Interviewer: The target is a UTRA domain-containing protein from Frankiaceae, possibly just one domain of it: RRPQASNESTSPFARSVAASGGRASWNHKTTRETADEQTAERLAIQSSDPVIVTRYLYLYDGTPIQTATSWEPAALTAGTPIELPEEGAAIGVVARFDLIGHRIDSVEEEITARPPTADEVTTLQLPPGVSTLVMKRTYRAGDTPVETADIVMAGHRSVLSYRLAVN

The binder starts as this 76-residue minibinder: RRLSKEDIEEFQEELREIFEQMVEMLAQGKDVEEIEREFEEQFEELENKYDVDFEFSIEYDDGDGKFTVSVRYSFR

Predicted complex (target, then binder):
């Protein structure tokens, strides 16, 4: 399988930004950590079970507009070609888990519009009075949760967010 | 038989657009019942277009200004 350009053809974020006429970029870091209680509940694993965590910062023309944190049970991905989500042959959670036999067939999402936390103000460089759109998403293969994520979007700066300002 | 990866991603993008419209209506001062009625048909159309099972609920906490939409969808 041949790698493709990350910002033009395969990333859902890059496609959304390109539709607006801007340029997407992002950075990421993957670490092995242990699950806290909330993450363990969302992934149907035990607290302190090992998880693979990837933290993303997404930028539109160099300005931060979105962060994400993705947790995957290490029991599912460690030692496989997809262990590092951004360094493997497949792009995206659905395609990655399909490669190791965990076909995703359902999704739960919770989307909240709320005022930002102090950390969110700093990370997303938010001016006063800007709200965030926060998504918690869990992908499942049958009864098995395979990935859960927190996605935080700047209400005034995302490609889609000119409509999302909550005052 | 089953939706392609691209179809799943397209569904998720359309769903996100609906969420954004709902948040915009809230910012315009519309109440949750009006928002839910306005978009119930859109959710049903999305469900039929992509052949997915789709459930949603909407909550608004007036005290903290928190607007929450919860969805679950399964692909066939």
């Amino acid at each position: 399988r041949r790698p493709q350009a990350s910002n033009e053809s395969t990333s859902p974020f890059a496609r959304s930004v390109a539709a607006s006429g801007g340029r997407a970029s992002w950075n990421h870091k993957t670490t092995r950590e242990t699950a806290d209680e909330q993450t363990a509940e969302r992934l149907a694993i035990q607290s302190s079970d090992p998880v693979i965590v990837t933290r993303y910062l997404y930028l539109y023309d160099g300005t931060p507009i979105q962060t994400a944190t993705s947790w995957e049970p290490a029991a599912l991905t460690a030692g496989t070609p997809i262990e590092l989500p951004e360094e493997g042959a497949a792009i995206g959670v659905v395609a990655r888990f399909d490669l190791i036999g965990h076909r995703i067939d359902s999704v739960e999402e919770e989307i909240t519009a709320r005022p930002p936390t102090a950390d969110e103000v700093t990370t997303l460089q938010l001016p006063p009075g800007v709200s965030t759109l926060v998504m918690k998403r869990t992908y499942r293969a049958g009864d098995t949760p395979v990935e859960t994520a927190d996605i935080v979007m700047a209400g005034h700066r995302s490609v889609l967010s000119y409509r999302l300002a909550v005052n | 038989r089953r939706l392609s990866k691209e179809d799943i991603e397209e569904f998720q993008e359309e769903l996100r657009e609906i969420f954004e419209q709902m948040v915009e209506m809230l910012a315009q001062g519309k109440d949750v019942e009006e928002i839910e009625r306005e978009f119930e048909e859109q959710f049903e159309e999305l469900e039929n277009k992509y052949d997915v099972d789709f459930e949603f609920s909407i909550e608004y906490d007036d005290g903290d200004g928190k607007f929450t939409v919860s969805v679950r969808y399964s692909f066939r």

Designer: All structures and binding effects here are predictions, not measurements, and they may be mistaken.

Interviewer: The first trial is R2Y/K5Q. Binder R2, in a loop, has no stable target contact, and K5, in the first helix, only grazes target I91 and A95. What happens?

Designer: Predicted affinity is much higher, and this becomes the parent sequence. The binder repositions, with Y2 against target R103. Q5 rests on target G92 and V94 and hydrogen-bonds to the backbone of V93 and V94, while binder I8, Q12 and F19 gain contacts. An amide suits exposed backbone, and an aromatic ring can stack on arginine, so either change may contribute.

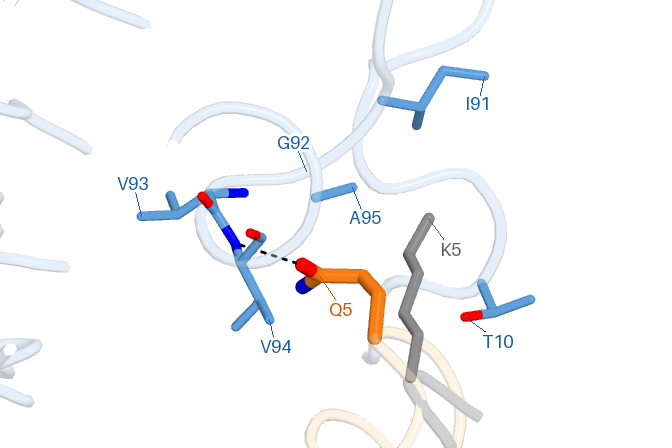
K5Q near target G92, V93 and V94, with the old side chain gray, the new one orange and target residues blue. Only one of the repeated predictions is pictured each time, with dashes for its possible hydrogen bonds; the text goes by what most predictions agree on, which may be fewer bonds.

Interviewer: Next is F19K. In the first helix, binder F19 lies against target I111, T112, A113 and L133.

Designer: The variant is expected to be a much weaker binder, and no reliable pose emerges. A charged lysine probably cannot replace a ring on this largely nonpolar patch. F19 stays.

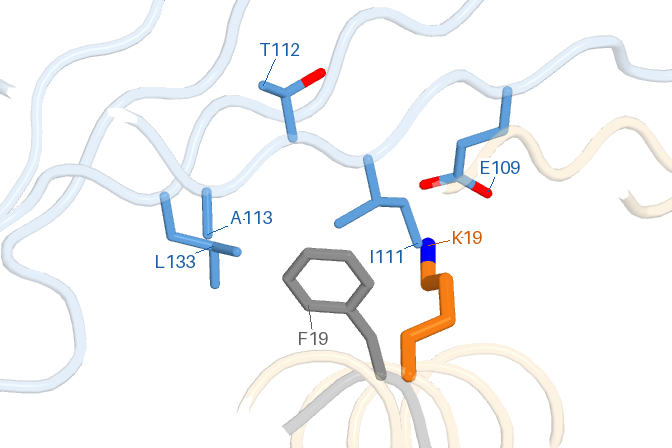
F19K laid onto the parent's pose, near target I111, A113 and L133.

Interviewer: What about E10A, in the same helix? Binder E10 just brushes target R15.

Designer: That is predicted to weaken binding, so E10 remains. A10 has no consistent target contact. Losing a negative charge near the arginine may cost some attraction.

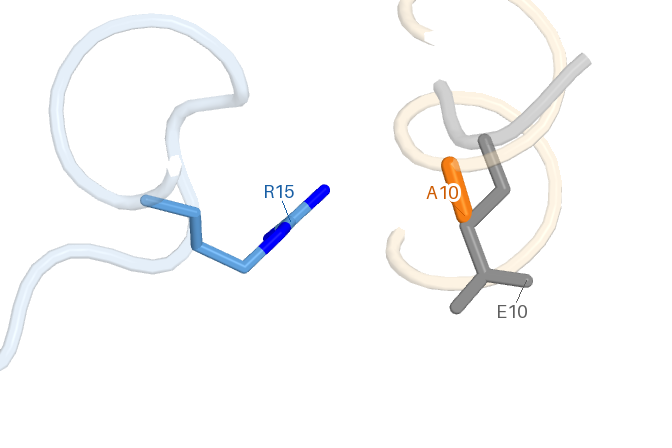
E10A beside target R15.

Interviewer: Further along that helix, binder V23 hardly reaches target A113 and H156. How does V23L fare?

Designer: It is a better predicted binder and joins the parent sequence. L23 now sits against target A113, so the longer nonpolar side chain probably closes a gap.

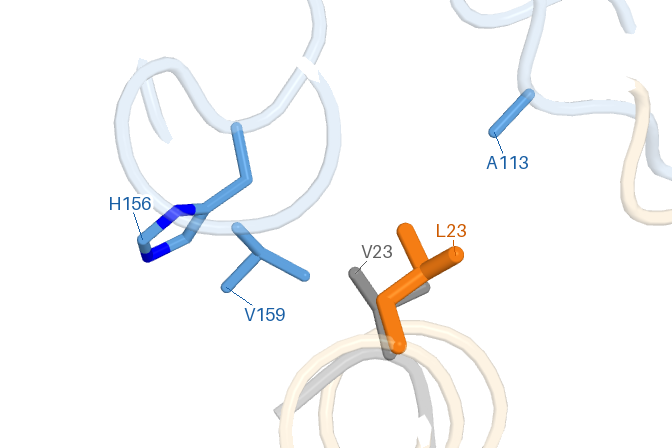
V23L with target A113, H156 and V159.

Interviewer: Now T68V, in the binder's second strand. T68 touches target E110 and hydrogen-bonds to T112.

Designer: Predicted affinity is about the same, and T68 stays. Valine keeps the E110 contact but lacks the hydroxyl for that bond. The pose shifts, and binder L23 gains contacts while Q12 and F19 lose some, which may even out.

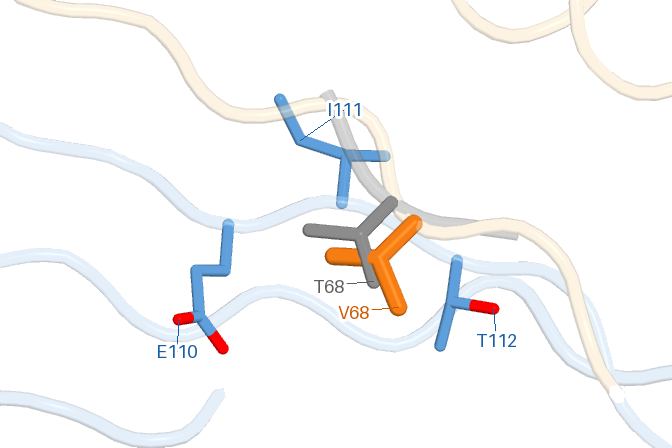
T68V near target E110 and T112, with the old binder laid onto the new pose.

Interviewer: And G29D? Binder G29 is in a loop, with no lasting target contact.

Designer: It is a poorer predicted binder and is dropped. D29 makes no lasting contact either. Binder Y73 gains one with target E109 and K66 loses one with R114, which explains little. Perhaps the loop needs glycine's flexibility.

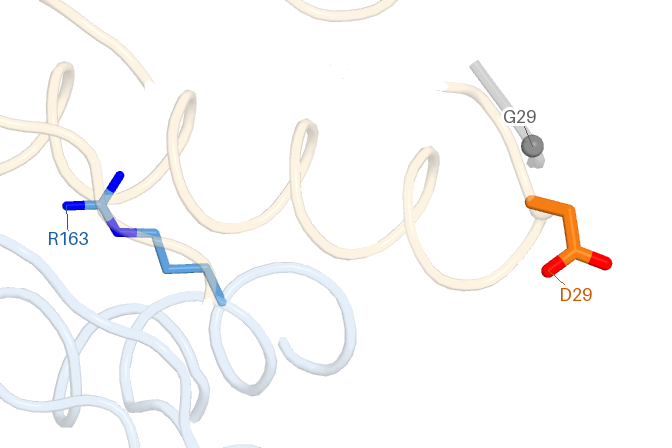
G29D and target R163.

Interviewer: Then comes E9D/V71T. Binder E9, in the first helix, grazes target S6. V71, in the second strand, pairs with the backbone of target E109 and also packs against that residue.

Designer: The pair is predicted to strengthen binding, and both enter the parent sequence. D9 lightly touches target T10 and R15, and T71 keeps only the backbone bond. Binder Q12 gains a hydrogen bond to target R137 and Y73 settles against E109, though F19 and K66 each lose a contact. Threonine may suit the glutamate's polar surroundings, but neither change is tested alone.

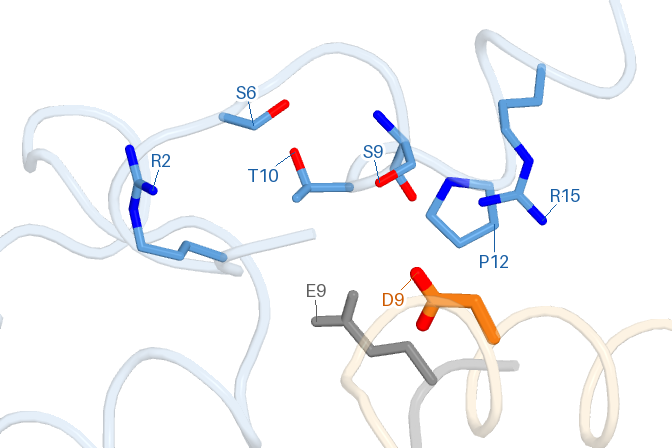
E9D near target S6, T10 and R15.

Interviewer: What does S70K/R72K do to that strand? Binder S70 scarcely meets target E109 and E110, while R72 lies against E108 in a salt bridge.

Designer: Predicted binding is essentially unchanged, so neither is kept. K70 forms a salt bridge with target E110, while K72 touches E108 without one. Trading one bridge for another may leave no net gain. Binder F67 also loses its backbone bond to target A113, as nearby packing rearranges.

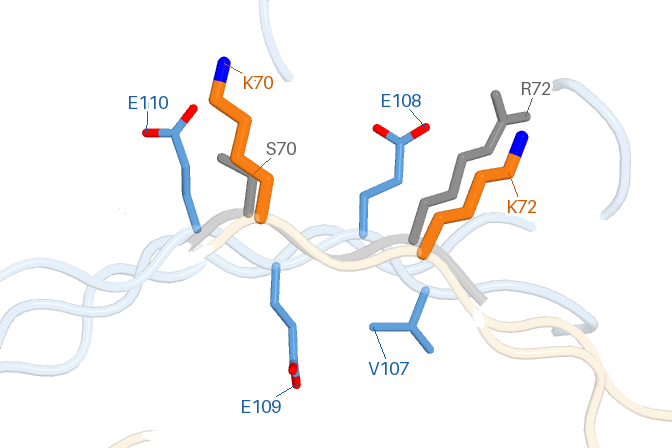
S70K/R72K opposite target E108, E109 and E110.

Interviewer: Consider F19L/T71V. Binder F19 now contacts target I111 and L133, and T71 bonds to the backbone of E109.

Designer: Predicted affinity is lower, and the parent sequence stands. L19 touches only I111, while V71 keeps the backbone bond and packs against E109 again. The binder moves, gaining some packing but losing the hydrogen bonds from Q5 to target V93 and from Q12 to R137. Leucine may be too small for the patch, though undoing T71 could also be responsible.

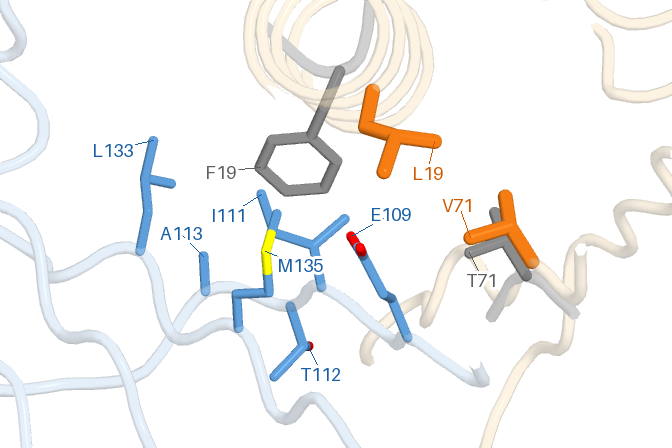
F19L/T71V with target E109, I111 and L133.

Interviewer: How about K66R/Y73W, both in the second strand? Binder K66 rests on target T112. Y73 pairs with the backbone of target V107, lies against V107 and E109, and hydrogen-bonds to E109.

Designer: This is a far poorer predicted binder, and both are discarded. R66 still touches T112 but also meets target R114, bringing like charges together. W73 keeps the V107 contacts and loses those with E109, while binder Q12 switches from target R137 to E109. Charge repulsion, the missing tyrosine hydroxyl or both could be the cause.

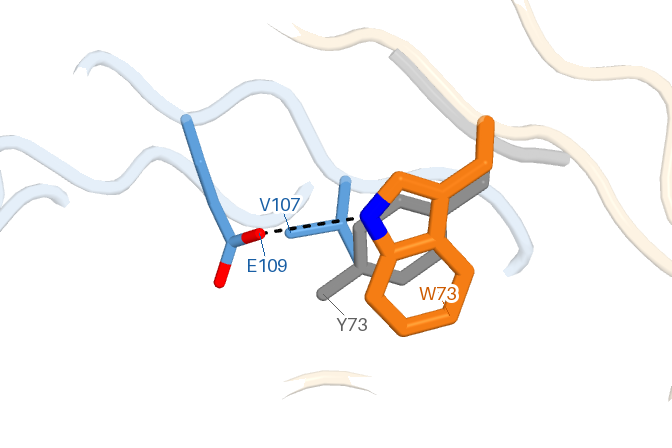
Y73W beside target V107 and E109.

Interviewer: Next, E13D/S70K. Binder E13, in the first helix, forms a salt bridge with target R15, and S70 is only marginally in contact with E109 and E110.

Designer: The variant is expected to bind about as well, and the parent sequence is retained. D13 preserves the bridge, suggesting that either acid can reach. K70 touches target E110, this time without a salt bridge.

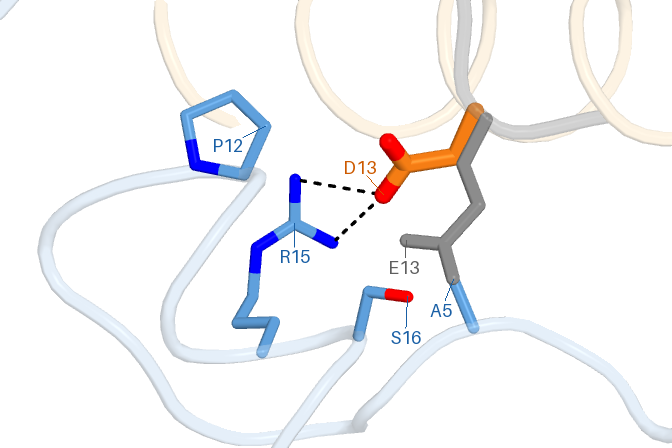
E13D near target P12 and R15.

Interviewer: Binder E40, in the second helix, has no regular contact with the target. What follows from E40R?

Designer: It is predicted to weaken binding sharply, so E40 stays. R40 makes no regular contact either, yet binder Q12 loses target R137 and L23 loses A113. Direct contacts don't explain this. The charge reversal might disturb the binder's fold or its overall electrostatics.

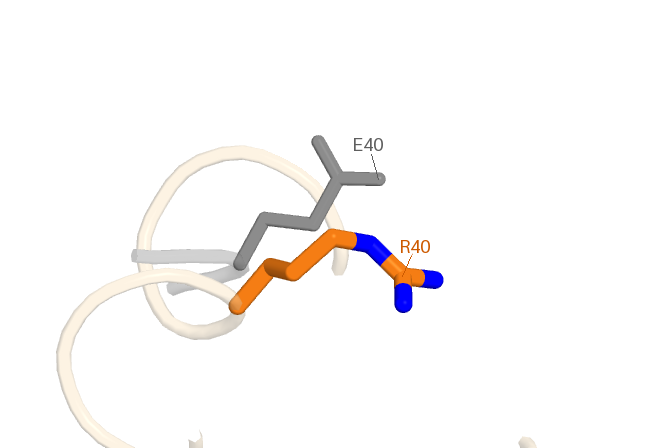
E40R, with no target residue close enough to draw.

Interviewer: And E17K/Y73F? Binder E17, in the first helix, has no stable target contact, while Y73 holds target V107 and E109.

Designer: Predicted affinity is far lower, and neither is adopted. K17 finds no stable partner, and F73 keeps V107 but loses E109. The pose shifts, with binder Q5 and I8 losing contacts around target G92 to A95. As with tryptophan, the absent hydroxyl is a suspect, but so is the charge reversal at 17.

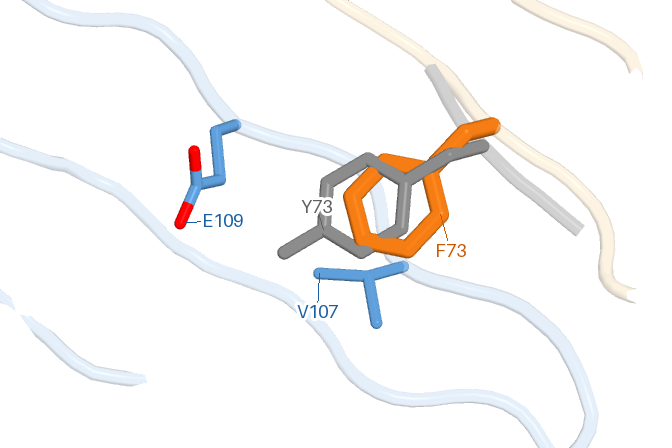
Y73F with target V107 and E109.

Interviewer: What about E17Q alone, at that same noncontacting position?

Designer: It is a comparable predicted binder, and E17 remains. Q17 makes no stable contact, so the negative charge seems dispensable, though a positive one might still hurt. Binder Q12 loses target R137 here too, suggesting that this contact is not essential.

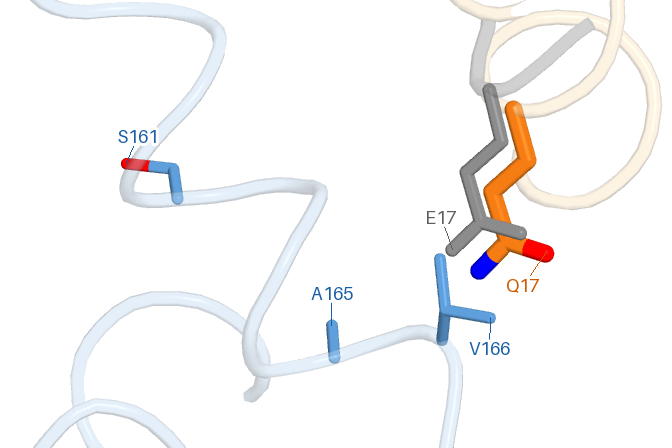
E17Q with target S161, A165 and V166.

Interviewer: Now I8V, in the first helix, where binder I8 leans on target V94.

Designer: Predicted affinity hardly moves, and I8 is kept. V8 still reaches V94, so the smaller nonpolar side chain appears sufficient. Elsewhere, binder F19 gains target A113, S74 loses S106, and R72 comes near the like-charged R140.

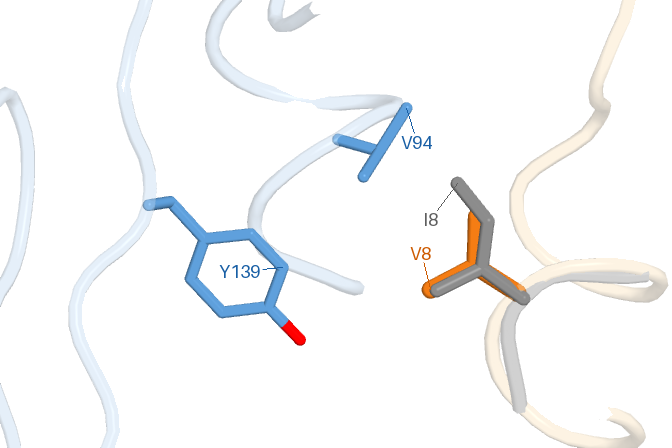
I8V near target V94 and Y139.

Interviewer: Which design is best overall?

Designer: The one carrying R2Y/K5Q/E9D/V23L/V71T. It is expected to be a much stronger binder than the start, and its interface is predicted with confidence: RYLSQEDIDEFQEELREIFEQMLEMLAQGKDVEEIEREFEEQFEELENKYDVDFEFSIEYDDGDGKFTVSTRYSFR

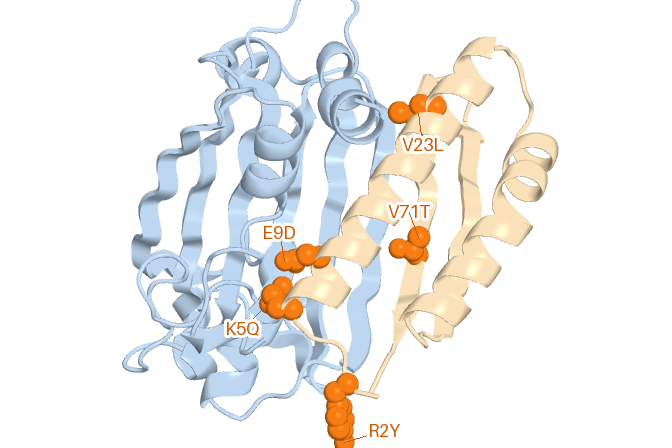
The final complex, with the target pale blue, the binder pale orange and side chains that differ from the start as orange spheres.

Interviewer: So what does this target want from a binder?

Designer: The predictions favor a strand paired with the target's, using the backbones of binder residues 67, 69, 71, 73 and 75 against target A113, I111, E109, V107 and D105. Along it, they favor a tyrosine at 73 that bonds to E109 and a threonine at 71, although both were only varied alongside other changes. Binder R72 pairs with target E108, and position 68 accepts threonine or valine.

On the binder's first helix, they favor phenylalanine at 19 over target I111 and L133, leucine at 23 against A113, and isoleucine or valine at 8 against V94. Binder Q5, bonding to the backbone of target V93 to A95, and Y2, on R103, are favored as a pair. Binder Q12 bonds to target Y139 and R137, and acids at 9, 10 and 13 suit the area around target R15.

The predictions argue against lysine at binder position 19, alanine at 10, aspartate at 29 and arginine at 40, even though the last two lie outside the interface. Less certainly, they discourage leucine at 19, losing the hydroxyl at 73, lysine at 17, and an arginine at 66 beside target R114.